Designing a nanobody against a bacterial bAvd-like protein

The first thing to notice on this target is a glutamate on one of its helices, because the starting nanobody meets it with an arginine, charge against charge. Most of the surrounding surface is greasy. The target is a bAvd-like domain-containing protein from bacteria, and the question is which changes to the nanobody suit it. Every structure here is modelled, and every statement about binding is a computed prediction, not a measurement.

Target sequence: MFYENMPLYLLLIEILKIEYTYIHNVQKEYKYSLGDEVICLTWNIIDLFIEAQTTNANTGEKKKIVTTIAQKLECLKLRIRFLTELKQLSLHQTTHINELVVGIGKMIGSWQKNV
Starting nanobody sequence: EVQLQASGGGFVQPGGSLRLSCAASGAIFRVILTGWFRQAPGKEREFVSAIISVVGDRHYYADSVKGRFTISRDNSKNTVYLQMNSLRAEDTATYYCAWLTLDSGNEAHLYWGQGTQVTVSS

Predicted starting complex, target first:
């Protein structure tokens, strides 16, 4: 379980880099609202991941943090979908982000089951 | 179902080199991550190196191995390699490979190899 969290961290950093690259080209009307929310949600997930790494599993607090991460991932997915529907992300760009999101989701799901 | 076979471990003196291989068999549709992890007795499994392949290939290394280890992949053989140079006693561990893949239905899967022992000793 602990070793699975390191691939999760690498995937979170990778999706963050991709988001900064792709949001750069989003129209001004959406960039500083919806675009910023996408980046912010990803940073929030990273911060929660770091907090969970230092949280004792036997108090139930770690499980609550991991559940919050899963909830934030769903919020992120919705915002990415909306940017795509607004034609601010291409199909190719959306595919790349979604491949990472699905991999991240697998890692979080496994973590939830074992925490 | 994907199966991973890790090999290439052995005994080596400090300063020596080894090359680990991890061959994947089975139906592989899309690879997101291939990587190496290691576990010494009494310690937790730790990250060593990985390739993430969503937008091109990005190579990652733990700080303790940067400049000494090189990860590479041969897609024609579905094999990932870890070239380990300038080996040290603290590199002694069982090395495990991992593959994170997508199937044709876009579901993610994480596979682990059985491990190969690396021992660095005089």
């Amino acid at each position: 379980m602990f070793y699975e969290n390191m691939p999760l961290y690498l995937l979170l950093i990778e999706i963050l880099k991709i988001e900064y690259t792709y949001i750069h080209n989003v129209q001004k009307e959406y960039k500083y609202s919806l675009g910023d929310e996408v980046i912010c949600l990803t940073w929030n997930i990273i911060d929660l991941f770091i907090e969970a790494q230092t949280t004792n599993a036997n108090t139930g607090e770690k499980k609550k943090i991991v559940t919050t991460i899963a909830q934030k991932l769903e919020c992120l997915k919705l915002r990415i979908r909306f940017l795509t529907e607004l034609k601010q992300l291409s199909l190719h760009q959306t595919t790349h982000i979604n491949e990472l999101v699905v991999g991240i989701g697998k890692m979080i799901g496994s973590w939830q089951k074992n925490v | 179902e994907v199966q991973l076979q890790a090999s290439g471990g052995g005994f080596v003196q400090p300063g020596g080199s080894l090359r680990l291989s991890c061959a994947a068999s089975g139906a592989i549709f899309r690879v997101i991550l291939t990587g190496w992890f290691r576990q010494a007795p009494g310690k937790e499994r730790e990250f060593v190196s990985a390739i993430i392949s969503v937008v091109g290939d990005r190579h990652y290394y733990a700080d303790s191995v940067k400049g000494r280890f090189t990860i590479s992949r041969d897609n024609s053989k579905n094999t990932v390699y870890l070239q380990m140079n300038s080996l040290r006693a603290e590199d002694t561990a069982t090395y495990y490979c991992a593959w994170l893949t997508l199937d044709s239905g876009n579901e993610a899967h994480l596979y682990w190899g059985q491990g190969t022992q690396v021992t660095v000793s005089s």

Residues are numbered sequentially along each chain, not by an antibody scheme. The glutamate is target Glu99, and its partner is binder Arg30 in CDR1. Beside it, binder Ile32 also packs against Glu99. In CDR2, Ile52 covers target Leu10, Leu11 and Glu14, Val54 and Val55 lie against His96, and Arg58 pairs with Glu14 while sitting close to the like-charged Lys17. In CDR3, Leu100 and Leu110 reach Met107, while Leu102 and Ala108 share Val102. The framework adds Phe37, Phe47 and Tyr60. This design is the first parent, and each candidate is compared with the parent of the moment.

Problem: The first candidate carries lysine in place of Ala50, at the start of CDR2. Is it predicted to be preferred over the parent for engaging the target?

Solution: No, the parent is predicted to bind much better, and it stays. Ala50 only grazes target Leu10, and with Lys50 the model finds no dependable placement. A likely reason is that a long, charged side chain suits this greasy patch poorly.

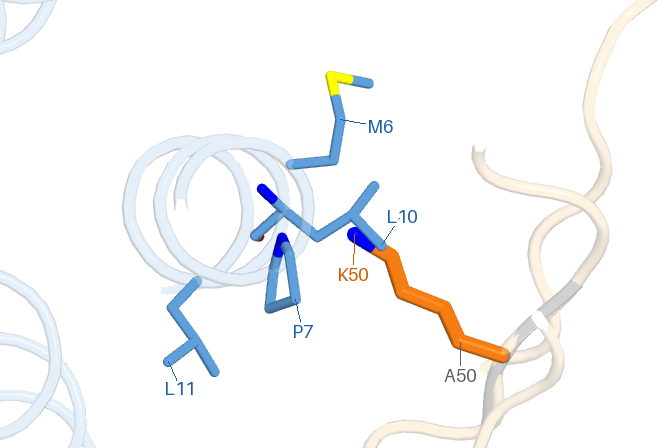
Lys50 (orange) laid onto the parent's pose over Ala50 (gray), with target Met6, Pro7, Leu10 and Leu11 in blue. Throughout, dashed lines are the polar contacts of just the one model drawn; some don't hold up in repeat predictions, and the text doesn't count them.

Problem: Two mutations come together: proline in place of Ile32 in CDR1 and alanine in place of Ile52 in CDR2. Is the binder predicted to improve?

Solution: It appears not; predicted binding worsens greatly, and the parent stays. Ile32 packs on Glu99, and Ile52 on Leu10, Leu11 and Glu14. Neither replacement has a reliable modelled position. Alanine offers far less greasy surface than isoleucine, which may contribute, but the pair can't be separated.

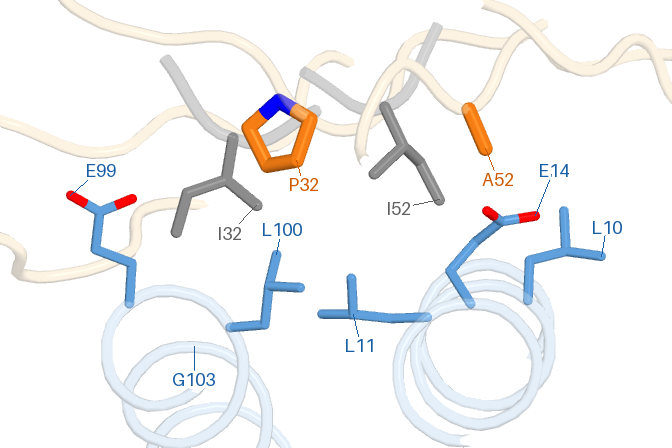
Ala52 and Pro32 in place of the two isoleucines, with target Leu10, Leu11, Glu14, Glu99, Leu100 and Gly103.

Problem: Tyrosine in place of His109, late in CDR3, is the next mutation. How does the candidate compare with the parent in predicted binding?

Solution: It is predicted to bind better, and it becomes the new parent. The contacts explain little: residue 109 just brushes target Lys106 before and after. Elsewhere, binder Glu46 now packs on target Tyr3.

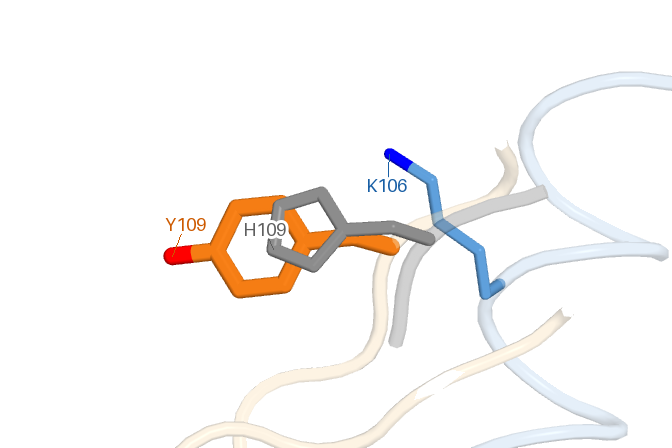
Tyr109 in place of His109, with target Lys106.

Problem: Leucine in place of Ala108, also in CDR3, is a purely greasy enlargement. Is predicted binding tighter or looser?

Solution: Neither, really; the two are predicted to be about equal, so the parent stays. Ala108 packs on Val102 and Lys106, whereas Leu108 sits on Gly103, Ile104 and Met107 in a shifted pose. Ile32 and Phe37 gain greasy contacts, while Glu46, Phe47 and Ile52 each lose one. The gains and losses may roughly cancel.

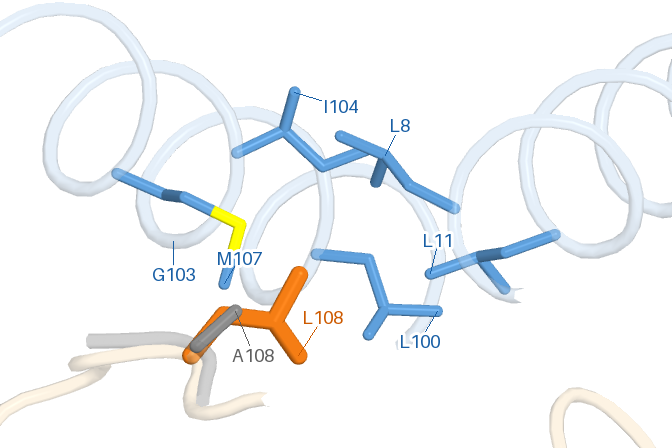
Leu108 with the parent's Ala108 laid onto the new pose, and target Leu8, Leu11, Leu100, Gly103, Ile104 and Met107.

Problem: Glycine in place of Leu33 removes a whole side chain from CDR1. Does it leave the predicted affinity intact?

Solution: No, affinity is predicted to drop sharply, and the parent stays. Leu33 packs on target Pro7 and Leu11. Glycine has no side chain to offer them, which probably explains the loss, and the model no longer places this residue with any certainty.

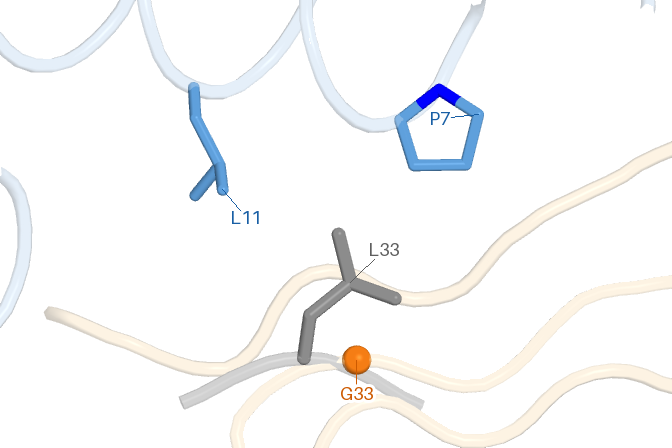
Gly33 in place of Leu33, with target Pro7 and Leu11.

Problem: Tyrosine in place of Arg30 tests the CDR1 arginine on its own. Is this candidate predicted to be preferred over the parent?

Solution: No, the parent is predicted to bind much better, and it remains. Tyr30 still packs on Glu99 and forms a hydrogen bond to it, but the salt bridge is gone. The likely inference is that a neutral side chain can't replace a positive charge facing this glutamate.

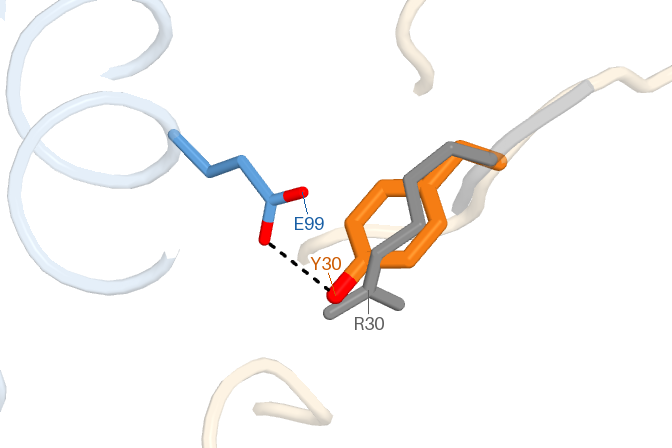
Tyr30 in place of Arg30, with target Glu99.

Problem: Threonine in place of Arg30 is paired with valine in place of Leu110 in CDR3. Is the binder predicted to improve?

Solution: It appears not; predicted binding is much worse, and the parent stays. Neither new residue is placed dependably. Threonine, like tyrosine, lacks the charge to pair with Glu99, which may be part of the cause. Leu110 merely grazes Lys106 in this parent, and the share owed to valine is unknown.

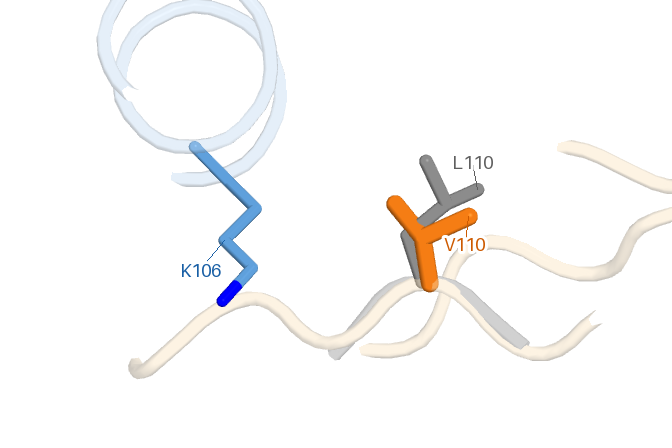
Val110 laid onto the parent's pose over Leu110, with target Lys106.

Problem: Phenylalanine in place of Leu110 comes with valine in place of Ile28 in CDR1. How does the candidate compare with the parent?

Solution: It is predicted to bind better and becomes the new parent. Phe110 now packs on target Pro7 and Met107, where Leu110 had only a glancing contact with Lys106. A larger aromatic surface against greasy neighbors is a plausible reason. Residue 28 has no steady target contact either way, though its contribution isn't isolated.

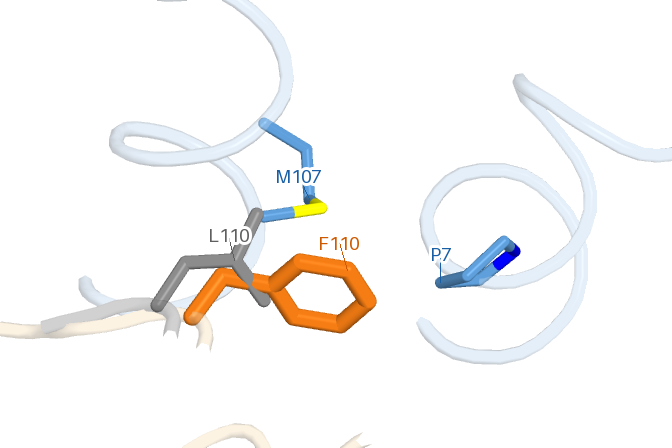
Phe110 in place of Leu110, with target Pro7 and Met107.

Problem: Threonine in place of Val55 in CDR2 is joined by lysine in place of Tyr109 in CDR3. Is predicted binding tighter or looser?

Solution: Looser, by a large predicted margin, so the parent stays. Thr55 keeps the contacts of Val55 with Ile18 and His96, while Lys109 loses the light touch on Lys106. Like charges may discourage that approach, but the contacts alone don't account for so large a drop.

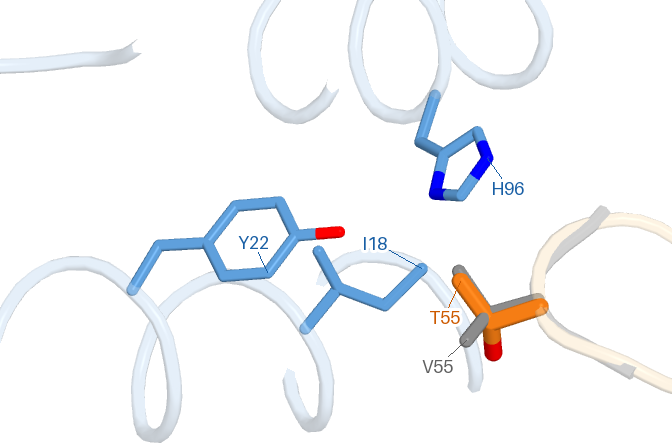
Thr55 in place of Val55, with target Ile18, Tyr22 and His96.

Problem: Four mutations arrive at once: glutamine in place of Thr34, asparagine in place of Ser53, serine in place of Arg58 and proline in place of Ser104. Do they leave the predicted affinity intact?

Solution: No, affinity is actually predicted to increase, and this candidate becomes the new parent. Ser58 swaps the salt bridge with Glu14 for a hydrogen bond. Losing a positive charge near Lys17 may help, but that is only an inference. The other three positions have no steady target contact before or after. Phe37 gains packing on Tyr3 as Glu44 loses it. No single mutation can take the credit.

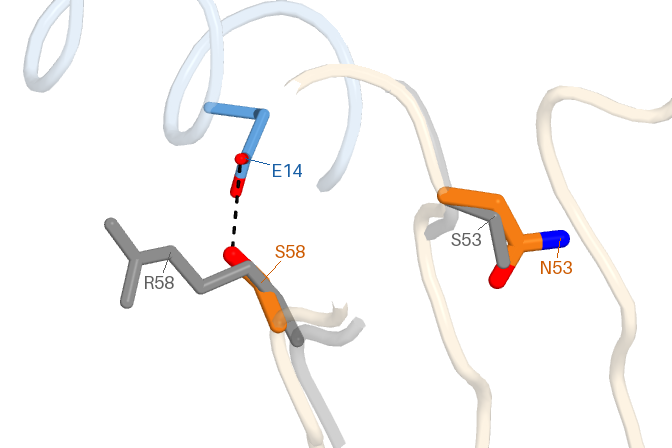
Ser58 and Asn53 in place of Arg58 and Ser53, with target Glu14.

Problem: The next candidate has leucine in place of Arg30, phenylalanine in place of Ile32, methionine in place of Leu100 and valine in place of Ala108. Is it predicted to be preferred over the parent?

Solution: No, the parent is predicted to bind much better, and it stays. The pose is different: Phe32 packs on Met107 and Ser110, Met100 on Leu8 and Met107, and Val108 on Trp111. Leu30 barely meets Ser110, and the Glu99 salt bridge is lost. An uncharged leucine cannot restore it, though the other changes may matter too.

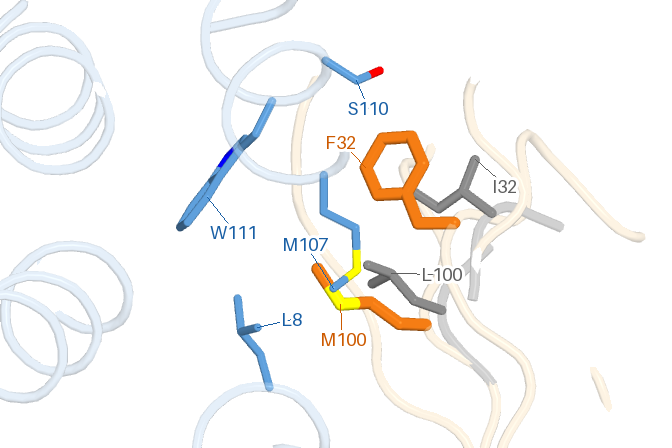
Met100 and Phe32 with the parent's side chains laid onto the new pose, and target Leu8, Met107, Ser110 and Trp111.

Problem: Here tyrosine replaces Arg30, phenylalanine replaces Leu100, serine replaces Ala108 and methionine replaces Phe110. Is the binder predicted to improve?

Solution: It appears not; predicted binding is much worse, and the parent stays. Phe100 keeps Leu11 and Gly103 and adds Met107, yet Tyr30 hardly reaches Glu99, Ser108 has no steady contact, and Met110 keeps Pro7 but loses Met107. The missing charge at position 30 is a likely contributor, not a proven sole cause.

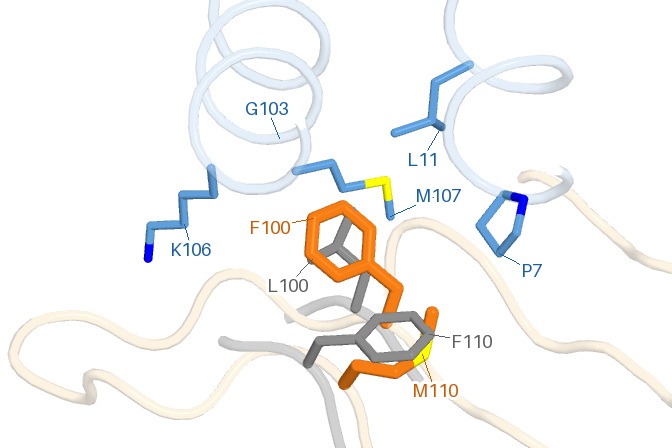
Phe100 and Met110 in place of Leu100 and Phe110, with target Pro7, Leu11, Gly103, Lys106 and Met107.

Problem: Threonine in place of Gln34 and arginine in place of Ser58 return two positions to their starting residues. How does the candidate compare with the parent?

Solution: It is predicted to bind much worse, and the parent stays. Arg58 recovers its salt bridge with Glu14, and Glu46 again packs on Tyr3, so the contacts don't explain the result. Charge repulsion from nearby Lys17 is one possibility. Residue 34 touches nothing steadily, but its effect isn't separated.

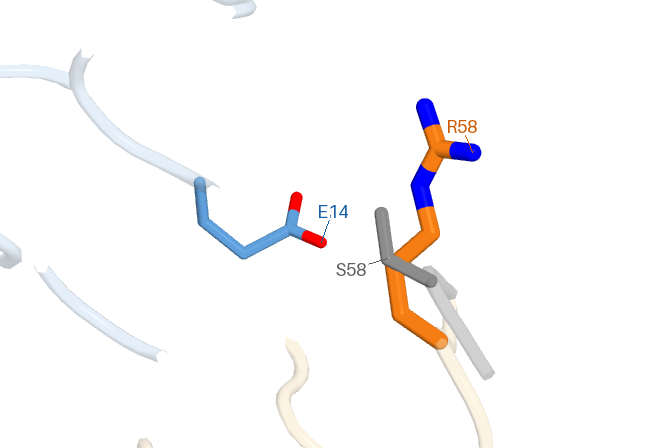
Arg58 in place of Ser58, with target Glu14.

Problem: Tyrosine in place of Arg30, tryptophan in place of Leu33, asparagine in place of Val55 and tyrosine in place of Asn106 are tried together. Is predicted binding tighter or looser?

Solution: Much looser, by prediction, and the parent stays. Tyr30 hydrogen-bonds to Glu99 without a salt bridge. Trp33 keeps Pro7 but loses Leu11, as does Leu100, and Asn55 keeps His96 but loses Ile18. Tyr106 adds only faint touches. Lost charge pairing and greasy contact may both count.

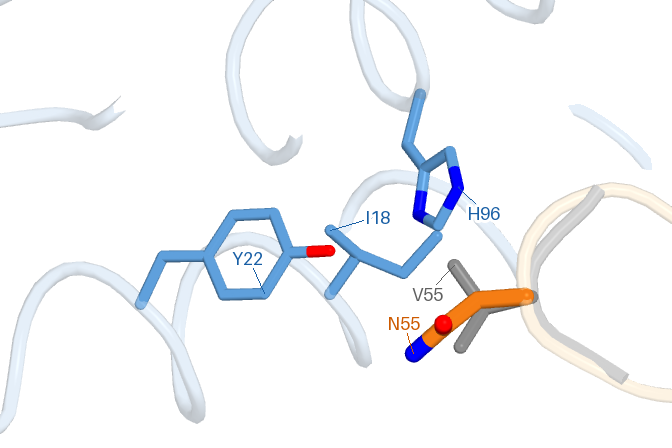
Asn55 in place of Val55, with target Ile18, Tyr22 and His96.

Problem: Glutamate in place of Arg30 reverses a charge, alongside isoleucine in place of Asn106. Does the predicted affinity stay intact?

Solution: No, affinity is predicted to drop sharply, and the parent stays. Glu30 lies close to Glu99, and two negative charges should repel. Ile106 does gain packing on Val102, but the pose shifts and Leu100 loses Leu11.

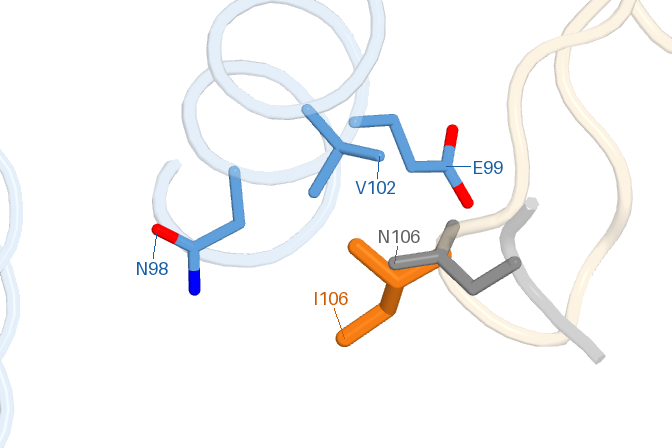
Ile106 in place of Asn106, with target Asn98, Glu99 and Val102.

Problem: This candidate carries histidine in place of Ile32, aspartate in place of Val54, tryptophan in place of Val55 and glutamine in place of Ala108. Is it predicted to be preferred over the parent?

Solution: No, the parent is predicted to bind much better, and it stays. None of the four new residues is placed reliably. In the parent, Val54 packs on His96 and Leu100; a charged aspartate is probably a poor substitute beside that leucine, though the four effects are entangled.

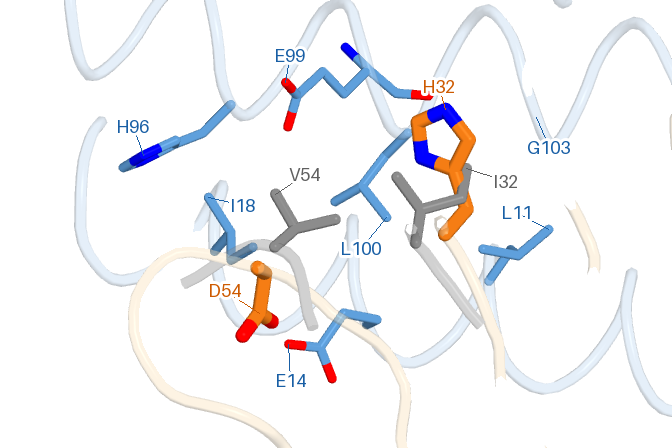
Asp54 and His32 laid onto the parent's pose, with target Leu11, Glu14, Ile18, His96, Glu99, Leu100 and Gly103.

Problem: Leucine in place of Val55 is combined with lysine in place of Leu100. Is the binder predicted to improve?

Solution: It appears not; predicted binding worsens greatly, and the parent stays. Leu100 packs on Leu11 and Gly103, and the model gives neither new residue a trustworthy position. Putting a charge where a greasy side chain met Leu11 is a likely problem, but leucine at 55 isn't cleared of blame.

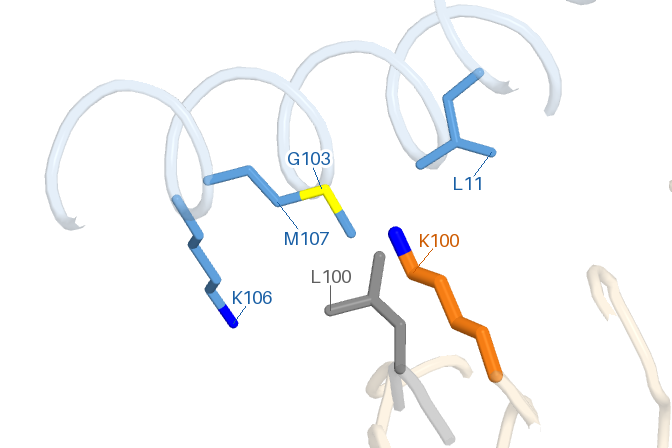
Lys100 in place of Leu100, with target Leu11, Gly103, Lys106 and Met107.

The best design is therefore the parent set by the four-mutation candidate. It carries Val28, Gln34, Asn53, Ser58, Pro104, Tyr109 and Phe110, and is predicted to bind far better than the starting nanobody.

Final nanobody sequence: EVQLQASGGGFVQPGGSLRLSCAASGAVFRVILQGWFRQAPGKEREFVSAIINVVGDSHYYADSVKGRFTISRDNSKNTVYLQMNSLRAEDTATYYCAWLTLDPGNEAYFYWGQGTQVTVSS

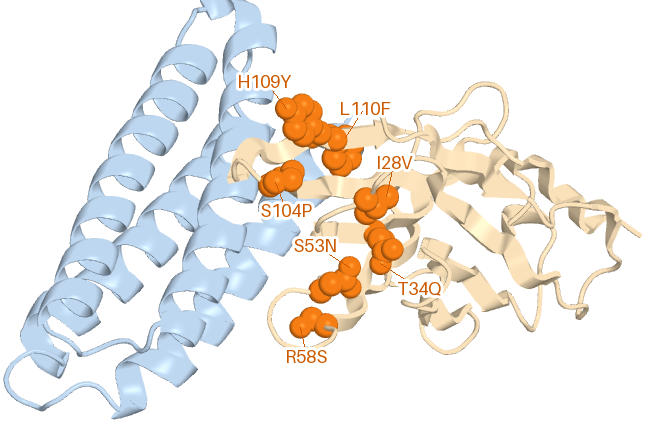
The whole final complex, with the target pale blue, the binder pale orange and the side chains that differ from the start as orange spheres.

What does this target want from a binder? The predictions most clearly favor a positive charge at position 30, facing target Glu99. Tyrosine alone is much worse there, and every candidate with threonine, leucine or glutamate also fares much worse.

They also favor greasy side chains across the helices. Leu33 matters on its own, since glycine is much worse. Ile32, Ile52, Val54, Val55 and Leu100 line the same surface, and every change tried at them lands in a much worse candidate, always with company, so their individual weights remain uncertain. Phe37, Phe47, Tyr60 and Leu102 also make contacts but are never tested.

Position 50 is best kept small and uncharged, as lysine there is much worse. Position 108 tolerates leucine in an earlier parent; valine, serine and glutamine appear only in losing combinations. Tyrosine is favored over histidine at 109, for reasons the contacts don't show. Phenylalanine at 110 looks promising against Pro7 and Met107, with some doubt because it arrives with another mutation.

At position 58, serine looks preferable to arginine despite the lost salt bridge with Glu14, but other mutations accompany both tests. An extra charge pair is not automatically a gain. Above all, the predictions advise against removing or reversing the charge at 30, or placing new charges in the greasy contact area.